# Reshaping a minibinder for an Impact N-terminal domain-containing protein

The target is an Impact N-terminal domain-containing protein from Nothophytophthora sp. Chile5.

Target sequence: MYANAQLDAAQLESETDEDAAETATFERLDAVEDFAADSQTLRPRVRTAQYVRDPEREEVLASLIFHGTTITDRKSTFQAHACPVTCVEDVRSFLALLLDDRKIERAIHNMLAYRIIGEFTVKDNDEDGEDGAGSKLSNLLELLKAENVAVVVTRWYGGIKLGPDRFKHINASARQALEDGSFLEASNLHHSRKKKNKR

Starting binder: QRARRFSREERARRREEERERRRERESEYAAEFMKLVLKFIQRALKKSSDKKEAEELIKKYLKTLAKLAAILIKFQ

Predicted structure:
Amino acid sequence: MYANAQLDAAQLESETDEDAAETATFERLDAVEDFAADSQTLRPRVRTAQYVRDPEREEVLASLIFHGTTITDRKSTFQAHACPVTCVEDVRSFLALLLDDRKIERAIHNMLAYRIIGEFTVKDNDEDGEDGAGSKLSNLLELLKAENVAVVVTRWYGGIKLGPDRFKHINASARQALEDGSFLEASNLHHSRKKKNKR
Amino acid sequence: QRARRFSREERARRREEERERRRERESEYAAEFMKLVLKFIQRALKKSSDKKEAEELIKKYLKTLAKLAAILIKFQ
Repeated sequence: MYANAQLDAAQLESETDEDAAETATFERLDAVEDFAADSQTLRPRVRTAQYVRDPEREEVLASLIFHGTTITDRKSTFQAHACPVTCVEDVRSFLALLLDDRKIERAIHNMLAYRIIGEFTVKDNDEDGEDGAGSKLSNLLELLKAENVAVVVTRWYGGIKLGPDRFKHINASARQALEDGSFLEASNLHHSRKKKNKR
Repeated sequence: QRARRFSREERARRREEERERRRERESEYAAEFMKLVLKFIQRALKKSSDKKEAEELIKKYLKTLAKLAAILIKFQ
């Protein structure tokens, strides 16, 4: 069960578009060891081995999760989810809550980034096999000055490679969730959209 | 050879001290989490321009705050 939830890591090691992981039957034979067979070697327990779920905290966090709108392009679908967090344990709880939903759990990528402001800033990302997405999401959180929030962008592969456009959708979906879910201060909302007007 | 033996009472005391420190950390965490939730709720309500949306948010967050308060009471 948990190994199936983590199959995506082996599917994601290809430096090419992850879309290739599901499209060509012929390439699928060559990629099986990269995606399906190797996925069982991933360590789901790295995410959960030292994590003890706290149902009361999770009930609170679950009520705070904002699920953004979907973006669909060439049959691939992207959706961001955002949650306020005060510590890394909250981020782990947030991710666990999302993965309880089998539709999200079975997606090809659940790309995570978070930024927590306190005595020290704690930030990290887990691109979940979508090469480059983690750093792009981390950069987005910094650009928007998003504080004490974690974001996950879920991608369901549609069978058609998107190339660089996938990063456009990853960022767009995350921004939408952060803005519409009220995770940004009003003064931060126009940072990336207002630059052209030089004001 | 030195014997690294701790009495049963000393091990029990160490475990109780660890439990107390854990409760204190959890109480501090719950207080910080409540502050975060309140700030988030305030921001969401200020942004809402639809009365129906604001009412639904208030209902949702009252339940959330009640759950959080129950957690805080456990650590008093």

Every structure and outcome here is a computed prediction, plausible but unverified by measurement.

## Along the two helices

Would Y29F with R43Y be a predicted gain or loss for binding?

Prediction: A large loss. Binder Tyr29 hydrogen-bonds to target Asp90, and binder Arg43 forms a salt bridge with target Glu185. The swaps remove the hydroxyl and charge involved, but the mutant cannot be placed reliably, and either could be responsible.

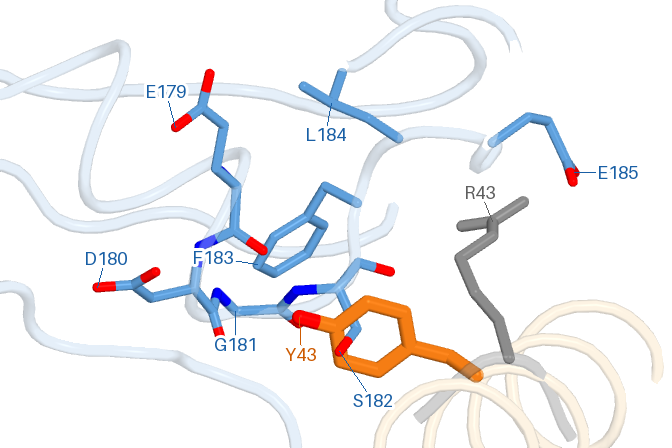
R43Y overlaid on the parent's pose near target Ser182 and Glu185, with the old side chain gray, the new orange and target residues blue. In every panel, a dashed line is a polar contact in that particular model; the description keeps to bonds found in a majority of the models.

Do F33N and I71L make a better or worse binder in the model?

Prediction: A far worse one, with no dependable pose. In the parent, Phe33 rests against target Val60, Leu61 and Thr86, and Ile71 against target Glu56. Polar asparagine on that largely greasy patch seems the likelier culprit.

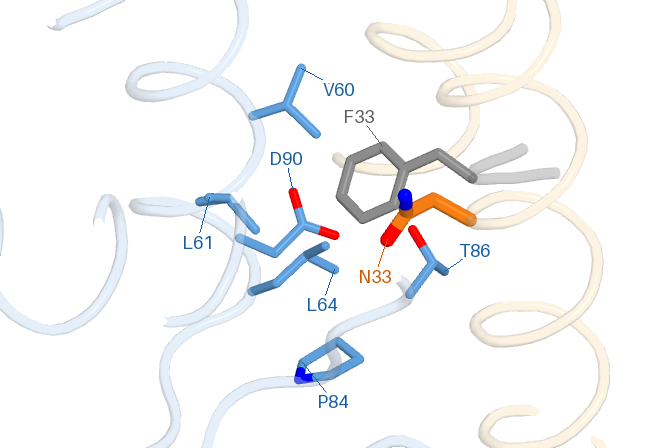
F33N beside target Val60, Leu61 and Thr86.

Before we order E26L with F40Q, should we expect binding to suffer?

Prediction: No, it improves, and this mutant becomes the parent. Binder Glu26 only grazes target Arg57, whereas Leu26 lies against target Glu56. Binder Gln40 gives up phenylalanine's contacts with target Leu64 and Pro84, keeps Phe183, and hydrogen-bonds to the Gly181 backbone. Binder Arg22 also gains a salt bridge to target Glu56. An amide plausibly suits the loop's exposed backbone, though neither swap is tested alone.

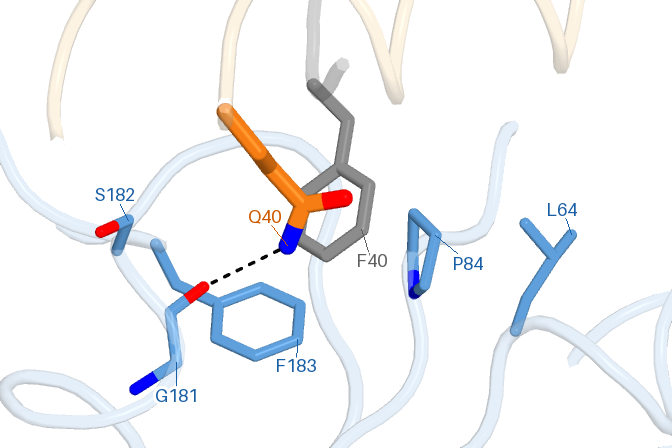
F40Q beside target Gly181, Ser182 and Phe183.

Is modelled binding better with Q40V, Y61I and L68W?

Prediction: No, much worse, and the pose shifts. Binder Gln40 and Tyr61 both hydrogen-bond to the backbone of target Gly181, which valine and isoleucine side chains cannot do. Binder Trp68 meets target Val60 as leucine does, though its bulk may contribute to the shift.

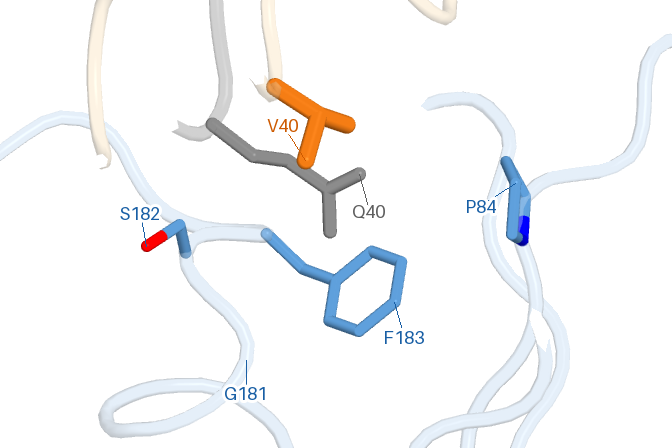
Q40V beside target Gly181 and Ser182.

## The Val60 patch and neighbouring loops

Should Y29Q, F33N and K67Y count as a predicted gain of binding?

Prediction: No, a heavy loss, with no convincing placement. The binder gives up the rings at 29 and 33 that cover target Val60, and the lysine touching target Ser63. This second setback involving Asn33 suggests that the patch needs a hydrophobic partner.

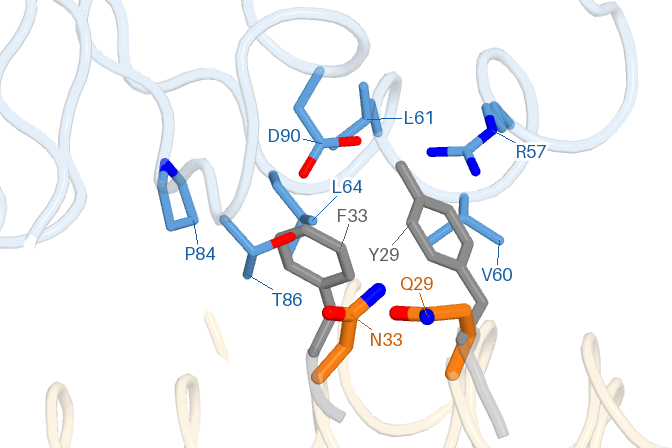
F33N and Y29Q overlaid on the parent's pose near target Arg57, Val60 and Asp90.

With A30I, F33I and R43N, would the binder be expected to lose grip?

Prediction: No, its grip tightens, making this the new parent. Binder Ile30 presses on target Val60, which alanine hardly reaches, while Ile33 keeps target Val60 and Thr86 from phenylalanine's wider footprint. Binder Asn43 loses the salt bridge to target Glu185 but hydrogen-bonds to the backbone of Leu184 as well as Ser182. The shared packing, the added hydrogen bond or both may explain the gain.

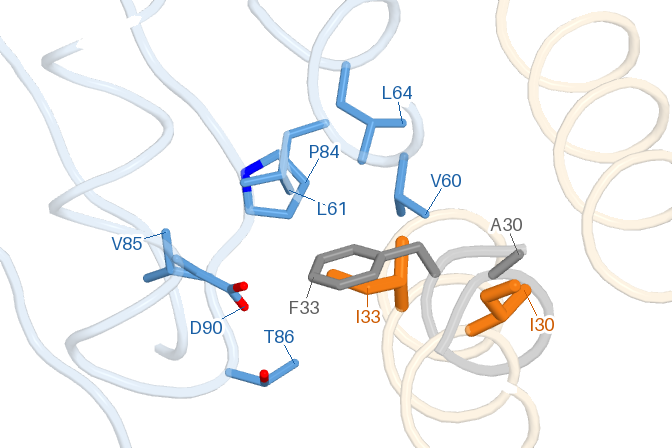
F33I and A30I beside target Val60, Leu61 and Thr86.

Would R22I, L36F and L57F be a gain or a loss for computed binding?

Prediction: A loss. Binder position 22 forfeits its salt bridge to target Glu56, and position 57 leaves target Gly181. Binder Phe36 trades target Pro84 and Val85 for Thr86. A new salt bridge from binder Lys47 to target Asp180 apparently cannot compensate.

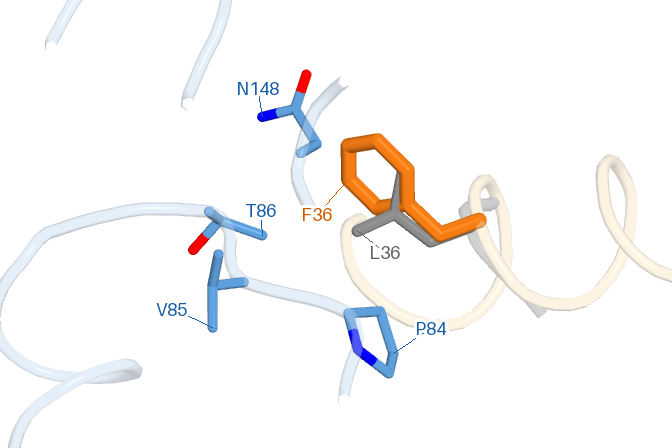
L36F among target Pro84, Val85, Thr86 and Asn148.

Do you expect a better or worse binder from Y29R, A44D and L68W?

Prediction: Far worse, with no trustworthy pose. In the parent, Tyr29 lies against target Arg57, Ala44 skims target Ser182, and Leu68 meets target Val60. Repulsion between arginines, a charge beside the loop and tryptophan crowding are all possible causes.

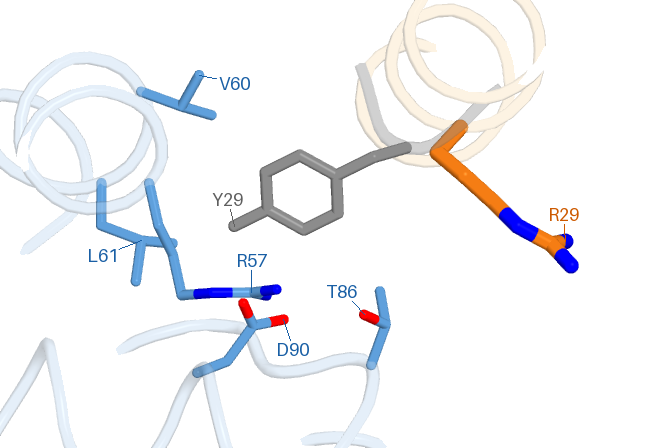
Y29R overlaid on the parent's pose near target Arg57 and Asp90.

## The first helix from end to end

Before ordering A3W with R25E, should we expect any harm to binding?

Prediction: No, the pair is essentially neutral, and the parent stays. Neither binder position makes lasting contact with the target, before or after.

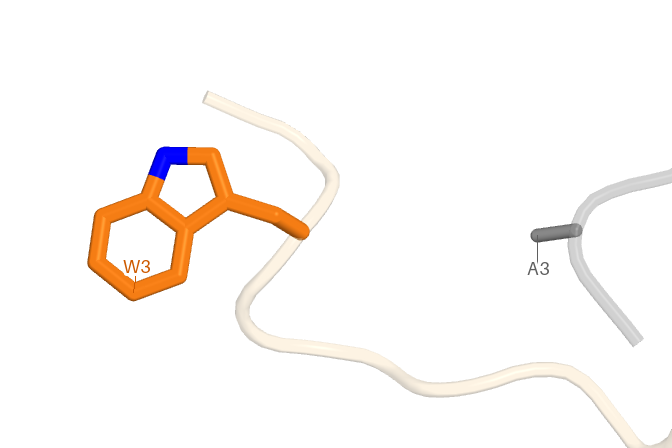
A3W with the parent overlaid on the mutant's pose and no target residue nearby.

Does the model bind better with L36N and N43A?

Prediction: No, far worse. Binder Leu36 sits against target Pro84, Val85 and Asn148, which asparagine merely brushes. Binder Ala43 lacks the amide that bonds to target Ser182 and Leu184. Both lost packing and lost hydrogen bonds could contribute.

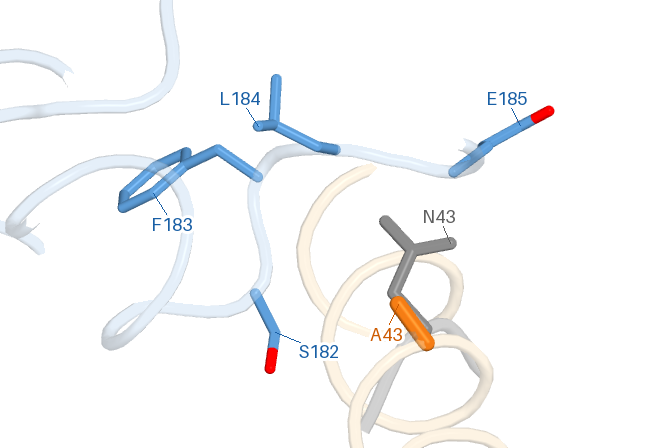
N43A beside target Ser182 and Leu184.

Should E32D, K47E and S49V be considered a predicted gain?

Prediction: No, binding is about level, and the parent stays. Binder position 32 still skims target Thr86, while Glu47 and Val49 just reach target Arg193. The hydrogen bond from binder Lys47 to the target Glu179 backbone disappears, so it looks dispensable.

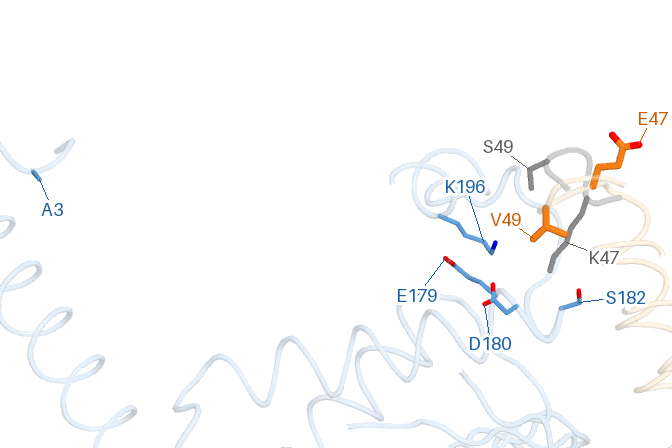
K47E and S49V near target Glu179, Asp180 and Ser182.

## The helix-facing surface and its outskirts

Would I33G, K60R and L68F loosen the modelled grip?

Prediction: Yes, it loosens. Binder Arg60 gains a hydrogen bond to the target Ile65 backbone, and Phe68 extends from target Val60 to Ser63 and Leu64. But binder Gly33 abandons target Val60 and Thr86, and glycine tends to destabilize helices, which may outweigh those additions.

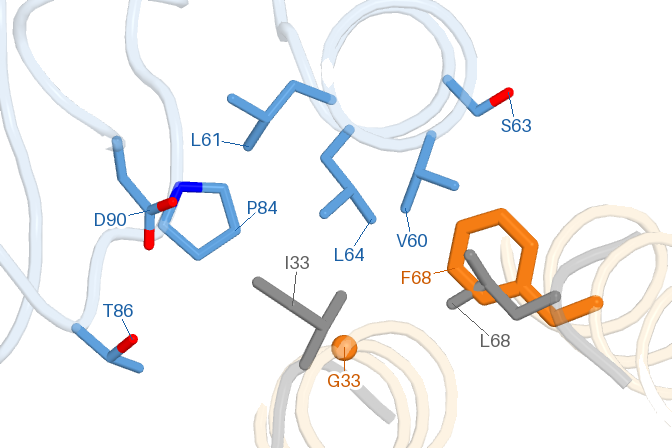
I33G and L68F around target Val60, Leu64 and Thr86.

Are A3W and R14V a predicted gain or loss?

Prediction: Neither, so the parent is kept. Old and new side chains alike have no steady hold on the target.

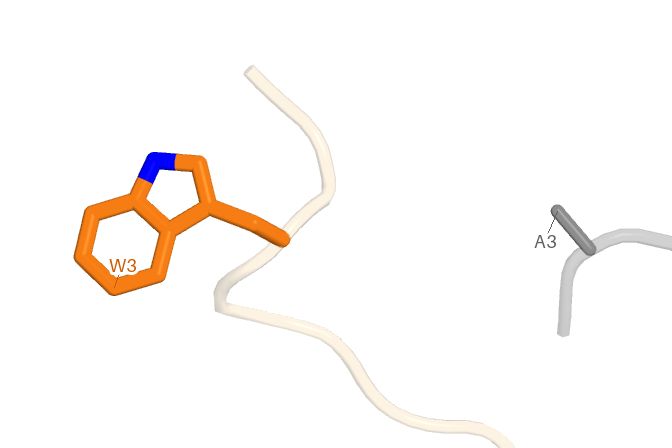
A3W, out of reach of target residues, with the parent overlaid on the mutant's pose.

Would you predict a better or worse binder with Y29L, I30K and E53Q?

Prediction: A worse one. Binder Leu29 keeps target Arg57 and Val60 but loses the hydrogen bond to Asp90. Binder Lys30 still touches target Val60, bringing charge to a hydrophobic spot. Binder Gln53 removes a like charge near target Asp180, which should if anything help.

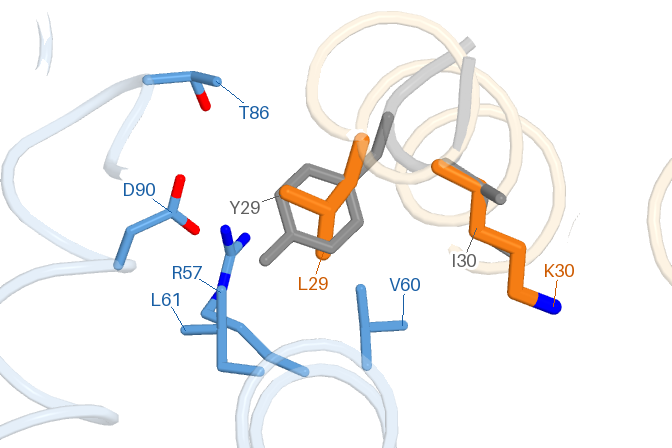
Y29L and I30K beside target Arg57, Val60 and Asp90.

Before A3W with Y29L goes on order, is it expected to hurt binding?

Prediction: No, it is essentially neutral, and the parent stays. Binder position 3 remains out of contact, and Leu29 again keeps target Arg57 and Val60 while losing Asp90. That hydrogen bond therefore seems optional, pointing to I30K as the likeliest cause of the previous loss.

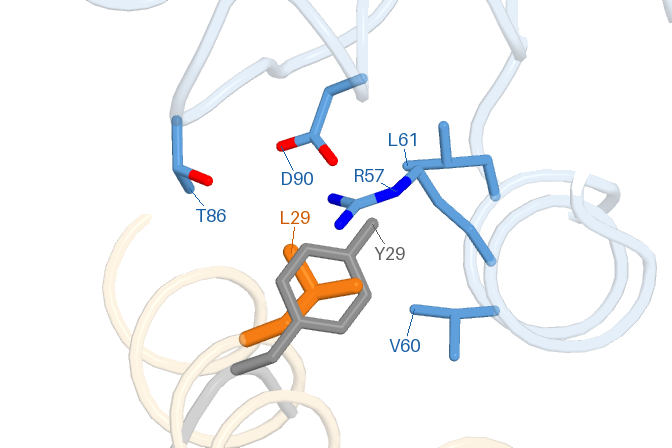
Y29L beside target Arg57, Val60 and Asp90.

Is computed binding better with E18M and R22K?

Prediction: No, about the same, and neither is kept. Binder position 18 makes no steady contact either way, and Lys22 preserves arginine's salt bridge to target Glu56.

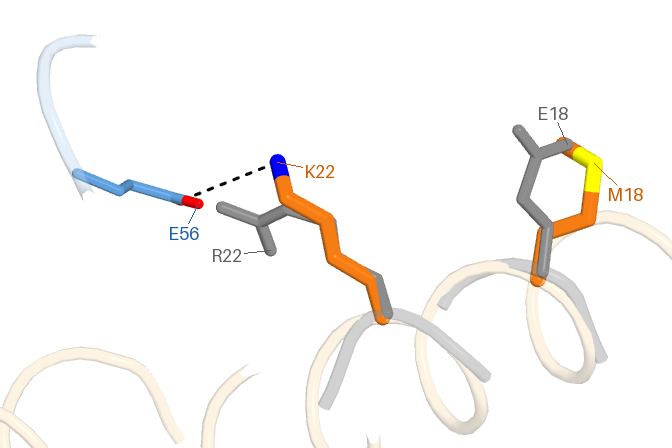
R22K and E18M with target Glu56.

## The whole interface

The best design carries E26L, A30I, F33I, F40Q and R43N, and is predicted to bind far better than the start, in a confidently modelled pose.

Final binder: QRARRFSREERARRREEERERRRERLSEYIAEIMKLVLKQIQNALKKSSDKKEAEELIKKYLKTLAKLAAILIKFQ

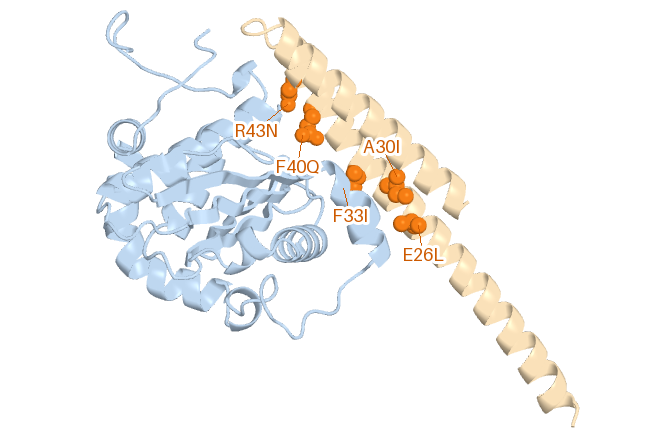
The final complex, with the target pale blue, the binder pale orange and side chains that differ from the start as orange spheres.

The predictions favor hydrophobic cover for the target surface around Val60 and Pro84 to Thr86: isoleucine at binder positions 30 and 33, leucine at 36 and 68, and tyrosine or leucine at 29. For the target backbone from Gly181 to Leu184, they favor uncharged hydrogen-bonding partners, namely binder Gln40, Asn43 and Tyr61. Near target Glu56, binder Leu26 and a positive charge at 22 appear suitable.

They disfavor mutants with asparagine or glycine at binder position 33, asparagine at 36, lysine at 30 or tryptophan at 68, and those that strip hydrogen bonds from 40, 43 or 61. Because the swaps come in groups, each single-position preference remains an inference.